# Side-chain chemistry at a nanobody interface with AcuA

A protein surface that mixes nonpolar side chains with charges and exposed backbone poses a chemical problem. A binder must cover the greasy parts while leaving polar groups either a partner or access to water. Our example is a helix-and-loop surface of the acetoin utilization protein AcuA from Eubacteriales, and the binder is a nanobody of 112 residues.

Target sequence: MSTACCAVESLKTSLGEILIEGPLEAAKLEELSMNNKLTVFRPPAKQKEALAAIARLPEGMVYIARYGREIAGYVTFHYPDGFSRWSRHPAVLELGGIEISPDWRQRGIGVALLREAFSNPVMENHIIVTVEFCWHWDLKSSGLDLFMYQKMLARLFGSVGLSRRDTDDPDIVEHPANVLMVRVGANVSCEDNMKFDNMLFEDSGYKI

Starting nanobody: EVQLVESGGGLVQAGGSLRLSCVASGISISNNAMAWYRQPPGNERDWVATILNGNTRYADSVKGRFTVSRDNAKNTLYLQMNSLEPEDTATYYCWDFYRDIWGQGTLVTVSS

In silico complex, binder last:
């Protein structure tokens, strides 16, 4: 493991060496290929375009796991959509998605991606949220039922300090398996954290 | 219906300037990530610039020459293009990142 400030984390697997790196610039992402089974959100070519677009956003970040020049997995962070409840908070940053190719799953790559991303000191300045919708879950390829998949996500995100929070957000309450997970960074003020807590339930009548 | 409509393209000589506009309807652009892309003749679309919450990023090929901005009162995104070169010849599109909506494009031709 290199001690250099720009070092890339290496993870040895039975299938070969995976490199974990980020945040990547869009130009670097464009030089790489996408594993053809990275299909959870978009066809791989379209998802690579989406990753590059995130990297071009102010405060957008993409971390990847790659085998040679092929992306095997990724995790993304960006400011929430302007129509999202969570965009109303200046410290919120959304974990937009994480995906590991079926070719590479169950080798610790998801945990390694998250650990590398959350080692970035910038994460301590944010309230990291992820909104997990069960209709995006790859149950077929993973071999997990709905409850096992939710538990796997909770363990994965829990490994870097995210925990479930209850909310009346209409998109989350639409299905009982949907979940909001939150991590409050160490540099987030008590006032900002209280503001976020007050956003969890907007039916109180005093928050407009 | 959400629409983005670009205008301001045209023919200009190398070294000249143009300002492109992108008027949004059906949404407010004030709290969205907005971008400019361009498609040179016979080529794929290339990213030009992005603006989000007053912060901007630019492709290396246009840094120092192009400026993206917005006027929230007019719901309009701008691209000021200075020191134009023949390589800047393209159809320029505005794009809403979150909704993945493109405008129709406006043609810029830079003659040598």
């Amino acid at each position: 493991m290199s001690t250099a400030c720009c070092a890339v984390e290496s993870l040895k697997t039975s299938l070969g060496e995976i490199l974990i790196e980020g945040p990547l610039e869009a130009a670097k992402l464009e030089e790489l290929s996408m594993n053809n089974k990275l299909t959870v959100f978009r066809p791989p070519a379209k998802q690579k375009e989406a990753l590059a677009a995130i990297a071009r956003l102010p405060e957008g970040m993409v971390y990847i796991a790659r085998y040679g020049r092929e992306i095997a997995g990724y995790v993304t962070f960006h400011y929430p959509d302007g129509f999202s409840r969570w965009s109303r908070h200046p410290a919120v940053l959304e974990l937009g998605g994480i995906e590991i190719s079926p070719d590479w799953r169950q080798r610790g790559i998801g945990v390694a991606l998250l650990r590398e991303a959350f080692s970035n000191p910038v994460m301590e300045n944010h309230i990291i949220v992820t909104v997990e919708f069960c209709w995006h879950w790859d149950l077929k390829s993973s071999g997990l039922d709905l409850f096992m998949y939710q538990k796997m996500l909770a363990r994965l995100f829990g490994s870097v300090g995210l925990s479930r929070r209850d909310t009346d957000d209409p998109d989350i309450v639409e299905h009982p398996a949907n979940v909001l997970m939150v991590r409050v960074g160490a540099n987030v003020s008590c006032e900002d954290n209280m503001k976020f807590d007050n956003m969890l339930f907007e039916d109180s009548g005093y928050k407009i | 219906e959400v629409q983005l409509v670009e205008s301001g393209g045209g023919l200009v000589q190398a070294g000249g300037s143009l300002r492109l506009s992108c008027v949004a309807s059906g949404i407010s652009i004030s709290n969205n990530a907005m971008a400019w892309y361009r498609q040179p003749p016979g080529n794929e679309r290339d990213w030009v610039a992005t603006i989000l919450n007053g912060n901007t990023r630019y492709a290396d090929s246009v840094k120092g020459r192009f400026t993206v901005s917005r006027d929230n009162a007019k719901n309009t995104l701008y691209l000021q293009m200075n020191s134009l070169e023949p390589e800047d010849t393209a159809t320029y599109y505005c794009w809403d990142f979150y909704r993945d909506i493109w405008g129709q494009g406006t043609l810029v031709t830079v003659s040598s």

All structures and outcomes here are computational predictions of the interface, not measurements. Residues are numbered sequentially along each chain, without an antibody numbering scheme.

In the starting model, the binder's CDR2 lies along target residues Ala55 to Pro58, while its CDR3 reaches both the helix at target Ala53 and the loop from Tyr79 to Phe83. Each step alters the incumbent, the best design so far, and is judged against it. Changes always name binder residues.

## Step 1: p.Tyr98Asn

The change p.Tyr98Asn, in CDR3, is predicted to weaken binding sharply. Binder Tyr98 hydrogen-bonds to the backbone of target Tyr79 and Pro80 and rests against Pro80 and Asp81. With asparagine, no reliable complex emerges. A short amide can form hydrogen bonds, but it probably cannot replace the reach and broad face of a ring.

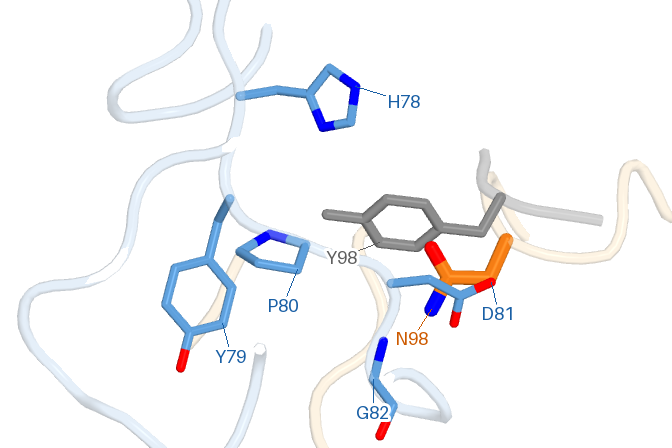
The p.Tyr98Asn variant is laid onto the incumbent's pose near target Tyr79, Pro80 and Asp81, with the old side chain gray, the new one orange and target residues blue. These views use one predicted model apiece and draw its polar contacts as dashes; only those that persist from model to model count as bonds in the text.

## Step 2: p.Asn53Lys

In CDR2, p.Asn53Lys is predicted to strengthen binding. The binder's asparagine only grazes target Tyr79, whereas lysine lies against it. Lysine's long hydrocarbon stem plausibly covers the ring while its charged tip stays hydrated. This design becomes the incumbent.

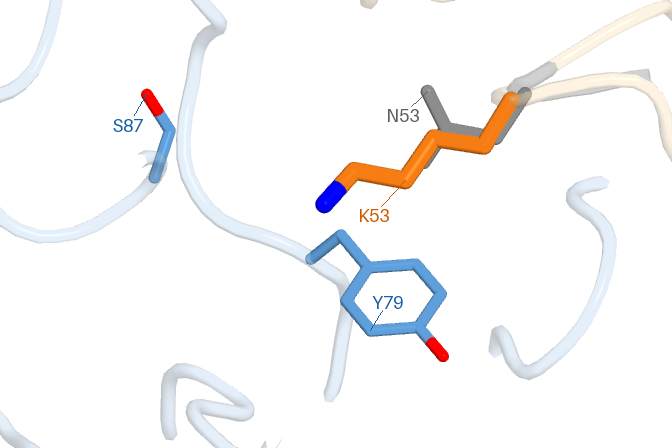
The change p.Asn53Lys is shown with target Tyr79 and Ser87.

## Step 3: p.Thr56Ala + p.Arg99Ser

Together, p.Thr56Ala + p.Arg99Ser are predicted to weaken binding. Binder position 56, in CDR2, brushes target Pro58 with either side chain. In CDR3, Arg99 forms a salt bridge with target Asp81 and leans on Phe83, while serine holds no lasting contact. Losing arginine is the likelier cause, though the pair does not isolate it. The incumbent stays.

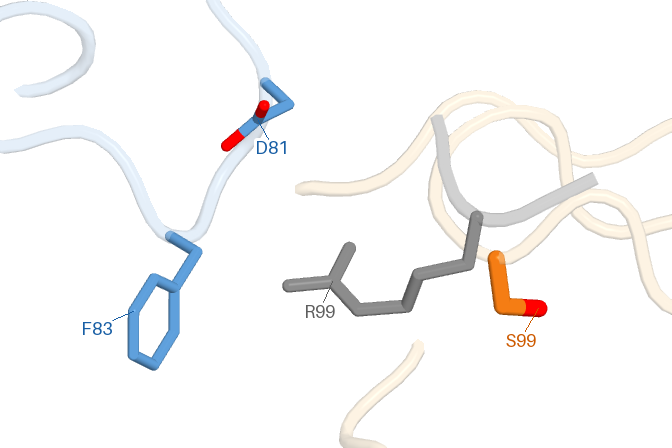
The change p.Arg99Ser appears beside target Asp81 and Phe83.

## Step 4: p.Phe97Glu

A large predicted weakening of binding follows p.Phe97Glu in CDR3. Binder Phe97 sits on target Ala53, Ile54 and Leu57, and the glutamate variant has no dependable placement. These nonpolar side chains offer a carboxylate nothing in exchange for its water, which probably explains the result.

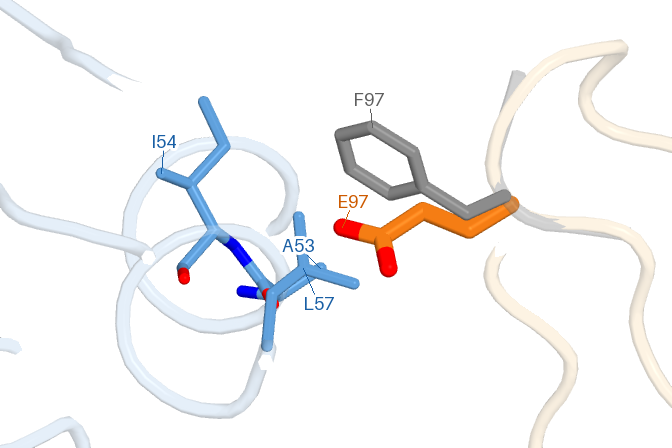
The p.Phe97Glu variant is overlaid on the incumbent's pose at target Ala53, Ile54 and Leu57.

## Step 5: p.Phe97Tyr

The more conservative p.Phe97Tyr is also predicted to weaken binding, though less severely. The ring keeps target Ala53 and Leu57 but loses Ile54, and binder Arg57 slips off target Pro58. Even a hydroxyl seems to suit this nonpolar patch poorly, so phenylalanine remains.

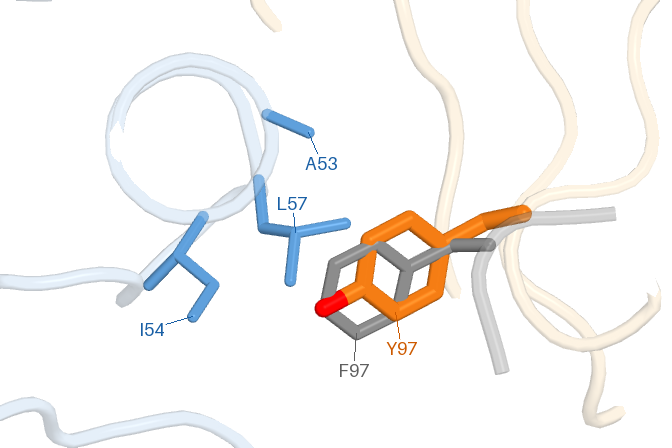
The change p.Phe97Tyr is drawn against target Ala53, Ile54 and Leu57.

## Step 6: p.Lys53Leu + p.Arg99Ile

With p.Lys53Leu + p.Arg99Ile, binding is predicted to weaken greatly. Binder Lys53 covers target Tyr79 and binder Arg99 engages target Asp81 and Phe83, but the variant cannot be positioned with confidence. Branched hydrocarbons lack both the reach and the charge of these residues. Either loss could be responsible, and neither change is kept.

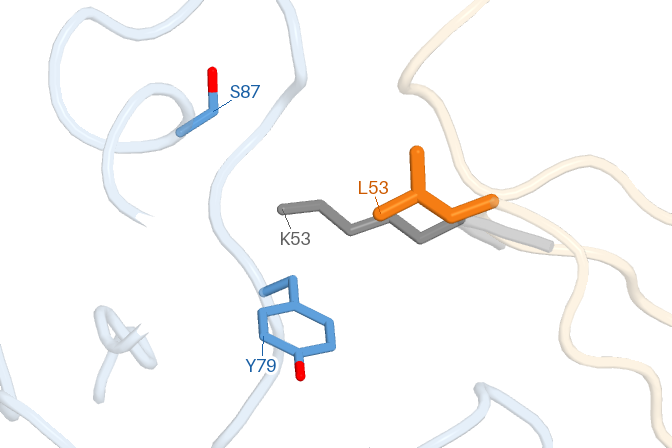
The change p.Lys53Leu is superimposed on the incumbent's pose near target Tyr79 and Ser87.

## Step 7: p.Leu52Tyr + p.Arg57Gln

The CDR2 pair p.Leu52Tyr + p.Arg57Gln is predicted to weaken binding substantially. Binder Leu52 touches target Pro58 and Tyr79. Binder Arg57 makes a salt bridge with target Glu25, hydrogen-bonds to the Ala55 backbone and lies along Arg56 and Pro58. The variant has no trustworthy binding geometry. Tyrosine may crowd its site, or glutamine may fit poorly, and this step cannot separate the two.

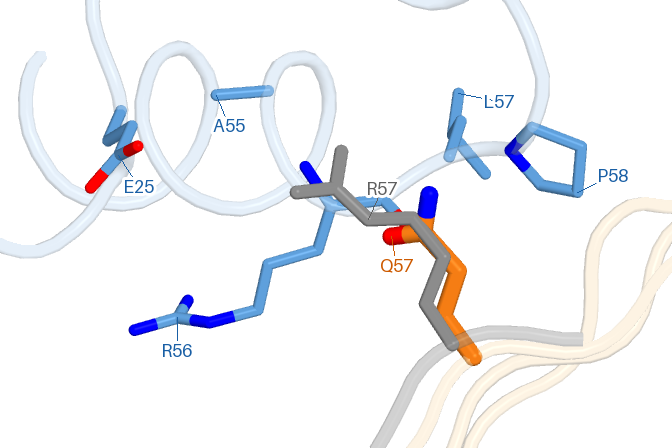
The change p.Arg57Gln is shown with target Glu25 and Ala55 through Pro58.

## Step 8: p.Ala33Phe + p.Arg99Asn

Predicted binding weakens steeply with p.Ala33Phe + p.Arg99Asn. Binder Ala33, in CDR1, just reaches target Leu57, but adding a ring there while shortening binder Arg99 leaves the complex uncertain. A faint contact need not mean spare room. Asparagine also cannot reproduce the salt bridge to target Asp81, so the cause is ambiguous.

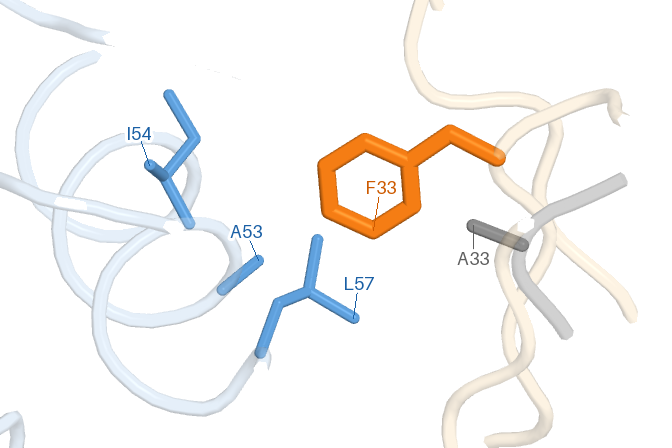
The change p.Ala33Phe appears near target Ala53, Ile54 and Leu57.

## Step 9: p.Asn32Gly + p.Ala33Lys

In CDR1, p.Asn32Gly + p.Ala33Lys are predicted to weaken binding severely. Binder Asn32 skims target Asp81 and Gly82, and binder Ala33 skims target Leu57. The variant finds no convincing orientation. Glycine may loosen the loop, and lysine may force bulk and charge toward a nonpolar surface. The incumbent still differs from the start only by p.Asn53Lys.

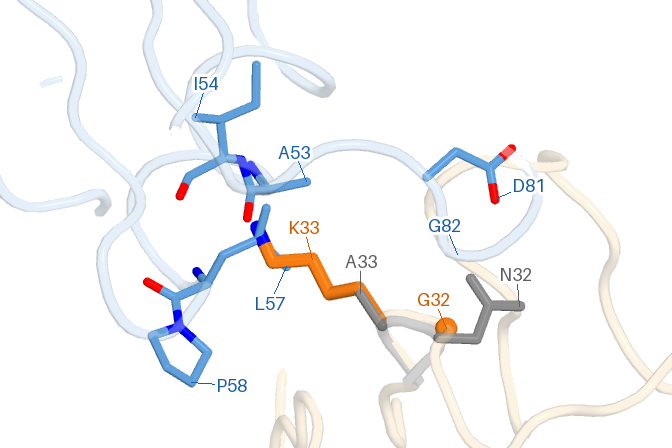
The p.Asn32Gly + p.Ala33Lys variant is laid onto the incumbent's pose near target Leu57, Asp81 and Gly82.

## Step 10: p.Leu52Val + p.Tyr98Phe

Combining p.Leu52Val + p.Tyr98Phe is predicted to strengthen binding. Binder Val52 retains target Pro58 and Tyr79. Binder Phe98 gives up tyrosine's backbone hydrogen bonds but keeps target Pro80 and Asp81 and adds His78. Read alongside step 1, this suggests that the ring matters more than the hydroxyl.

Neighboring contacts shift too. Binder Lys53 trades its packing on target Tyr79 for a hydrogen bond to the Ser87 backbone, binder Asn55 gains a hydrogen bond to target Tyr79, and binder Tyr37 loses one to target Arg56. The credit belongs to the pair, and both changes enter the incumbent.

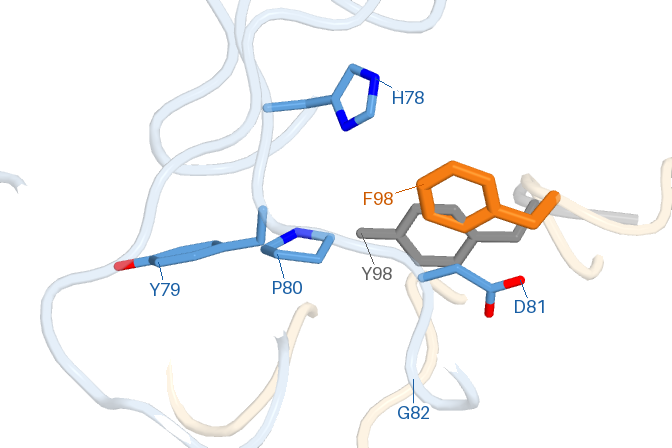
The change p.Tyr98Phe is drawn with target His78 through Gly82.

## Step 11: p.Val52Pro + p.Arg99His

The pair p.Val52Pro + p.Arg99His brings a large predicted weakening of binding. Binder Val52 contacts target Pro58 and Tyr79, and binder Arg99 contacts target Asp81 and Phe83, whereas the variant yields no credible arrangement. Proline may distort CDR2, while histidine, shorter and mostly neutral, is probably a poor partner for the aspartate. Both changes are dropped.

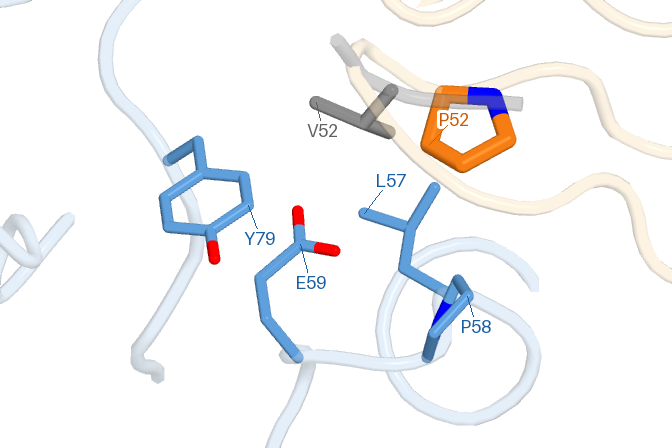
The change p.Val52Pro is shown near target Pro58, Glu59 and Tyr79.

## Step 12: p.Trp95Phe

In CDR3, p.Trp95Phe is predicted to weaken binding. Binder Trp95 rests on target Ala53, but phenylalanine makes no consistent contact. The larger indole apparently spans a gap that the smaller ring cannot, so tryptophan stays.

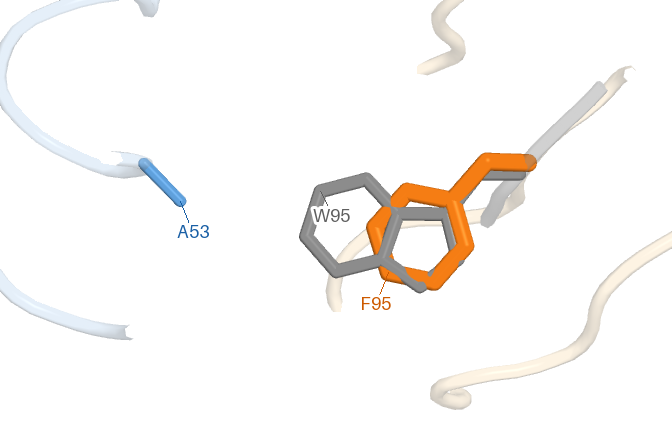
The change p.Trp95Phe appears opposite target Ala53.

## Step 13: p.Val52Ala + p.Phe97Tyr

Binding is predicted to weaken with p.Val52Ala + p.Phe97Tyr. Binder Ala52 keeps target Pro58 but loses Tyr79, on which binder Lys53 settles again. This time binder Tyr97 retains target Ala53, Ile54 and Leu57, so the lost Ile54 contact of step 5 is no general explanation. The cost of a hydroxyl beside nonpolar residues fits both steps, although alanine may contribute here. The incumbent is unchanged.

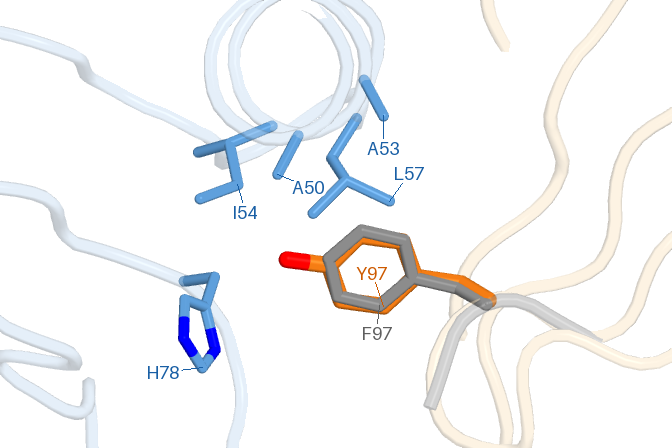
The change p.Phe97Tyr is shown among target Ala50, Ala53, Ile54, Leu57 and His78.

## Step 14: p.Asn32Leu

On its own, p.Asn32Leu in CDR1 is predicted to strengthen binding. The binder's asparagine makes only glancing contact with target Asp81, Gly82 and Phe83, while leucine settles onto Gly82 and Phe83. Binder Tyr37 also regains its hydrogen bond to target Arg56. Glycine leaves the backbone exposed beside an aromatic ring, a surface that plausibly suits a hydrocarbon better than an amide. Leucine is carried forward.

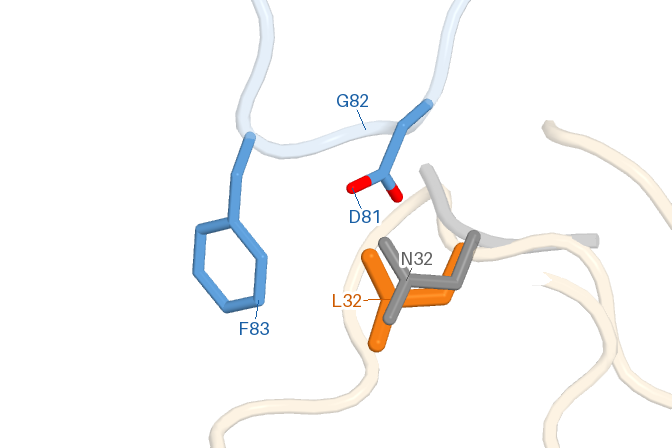
The change p.Asn32Leu is drawn beside target Asp81, Gly82 and Phe83.

## Step 15: p.Arg57Trp

The change p.Arg57Trp is predicted to weaken binding drastically. In the incumbent, binder Arg57 pairs with target Glu25, hydrogen-bonds to the backbone of Ala55 and Leu57, and runs along Arg56 to Pro58. With tryptophan, the docking is unresolved. A rigid indole is probably ill shaped to meet this stretch of polar backbone.

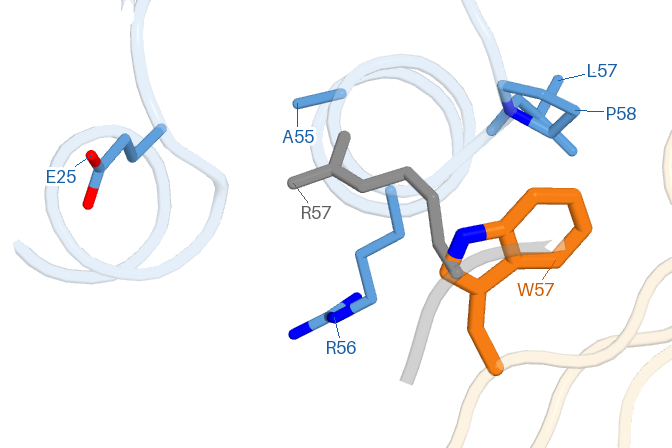
The change p.Arg57Trp is shown with target Glu25 and Ala55 through Pro58.

## Step 16: p.Arg57Tyr

For p.Arg57Tyr, too, the predicted weakening of binding is large. Of arginine's partners, tyrosine keeps only target Pro58. The binder also loses the hydrogen bond from Tyr37 to target Arg56, and the packing of Thr50 on target Leu57 and Asn55 on target Pro58. A new salt bridge between binder Asp100 and target Arg42 does not compensate. The ring seems to disturb its neighbors, and arginine stays in the incumbent.

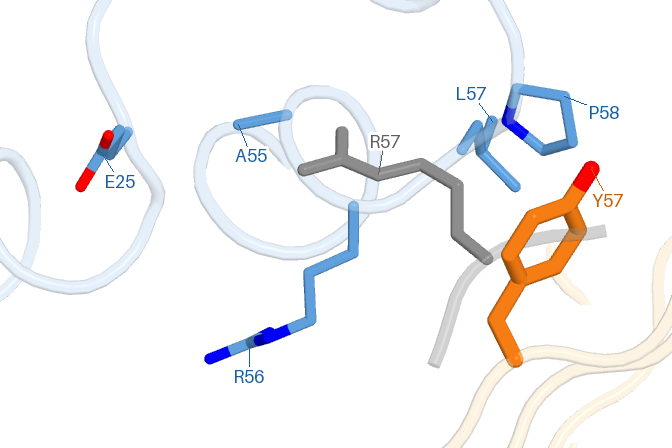
The change p.Arg57Tyr appears near target Glu25 and Ala55 through Pro58.

## Step 17: p.Ser28Met + p.Thr50Tyr

Introducing p.Ser28Met + p.Thr50Tyr is predicted to weaken binding markedly. Binder position 28, in CDR1, hardly reaches target Phe83 either way. In CDR2, Thr50 touches target Leu57, whereas Tyr50 spreads over Ala53, Arg56, Leu57 and Pro58 and hydrogen-bonds to the Ala53 backbone. Binder Arg57 gains a hydrogen bond to the backbone of target Arg56 but loses target Glu25, and binder Tyr37 loses its bond to target Arg56.

The contacts alone do not explain so large a decline, though crowding is possible. Broader contact need not mean a better fit, and the pair is discarded.

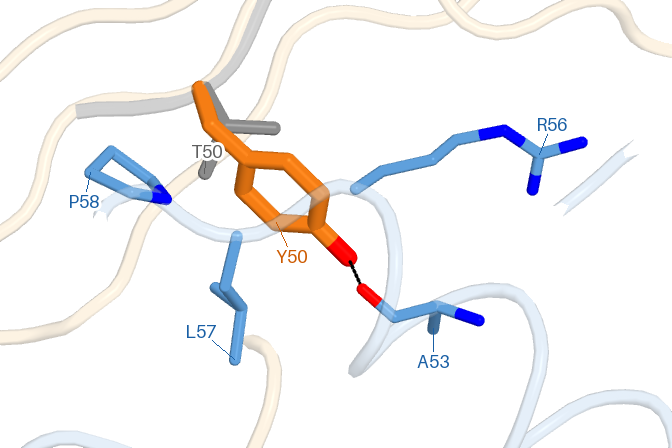
The change p.Thr50Tyr is drawn with target Ala53, Arg56, Leu57 and Pro58.

## Step 18: p.Val52Ser + p.Arg57Asn

The pair p.Val52Ser + p.Arg57Asn is predicted to strengthen binding. Binder Ser52 keeps target Pro58, lets go of Tyr79 and forms a hydrogen bond with Glu59. Binder Asn57 gives up the salt bridge to target Glu25 and arginine's backbone bonds, but hydrogen-bonds to the backbone of target Arg56 and still touches Pro58.

The salt bridge is therefore dispensable in this setting. Compact polar side chains may fit around the target's proline while satisfying nearby polar groups, although neither change is tested alone. Both are kept.

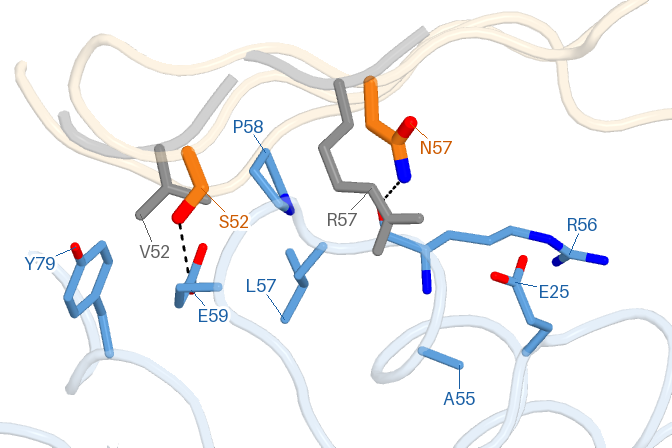
The changes p.Val52Ser + p.Arg57Asn are shown with target Glu25, Ala55 through Glu59, and Tyr79.

## The resulting design

The design from step 18 is the best overall. Relative to the start it carries p.Asn32Leu + p.Leu52Ser + p.Asn53Lys + p.Arg57Asn + p.Tyr98Phe. Its interface is modelled with confidence, and its predicted binding is much stronger than that of the starting nanobody.

Final nanobody: EVQLVESGGGLVQAGGSLRLSCVASGISISNLAMAWYRQPPGNERDWVATISKGNTNYADSVKGRFTVSRDNAKNTLYLQMNSLEPEDTATYYCWDFFRDIWGQGTLVTVSS

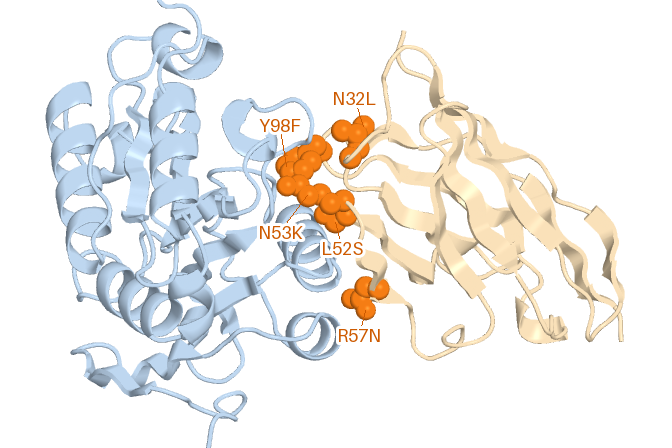
The whole final complex shows the target in pale blue, the binder in pale orange and side chains that differ from the start as orange spheres.

## What this target asks of a binder

Against the nonpolar patch of target Ala53, Ile54 and Leu57, the predictions favor binder Phe97, with Trp95 reaching Ala53. They disfavor a charge or hydroxyl at binder position 97 and a smaller ring at 95.

Along the target loop from His78 to Phe83, they favor an aromatic ring at binder position 98 and leucine at 32, with binder Ile27 also resting on target Phe83. Binder Arg99, which meets both target Asp81 and Phe83, is worth keeping: every variant lacking it fares worse, though each carries a second change. Near target Tyr79 and Ser87, the long, polar-tipped lysine is preferred at binder position 53.

Around target Arg56 to Glu59, the predictions favor binder Ser52 and Asn57 as a pair, alongside Trp47, Thr50 and Asn55. Large rings at binder position 57 are disfavored, and evidence from paired changes also cautions against bulk at 33, 50 and 52 and against proline at 52. Overall, the models favor nonpolar cover for the target's helix and Phe83, a positive partner for its Asp81, and compact hydrogen-bonding side chains around its Pro58.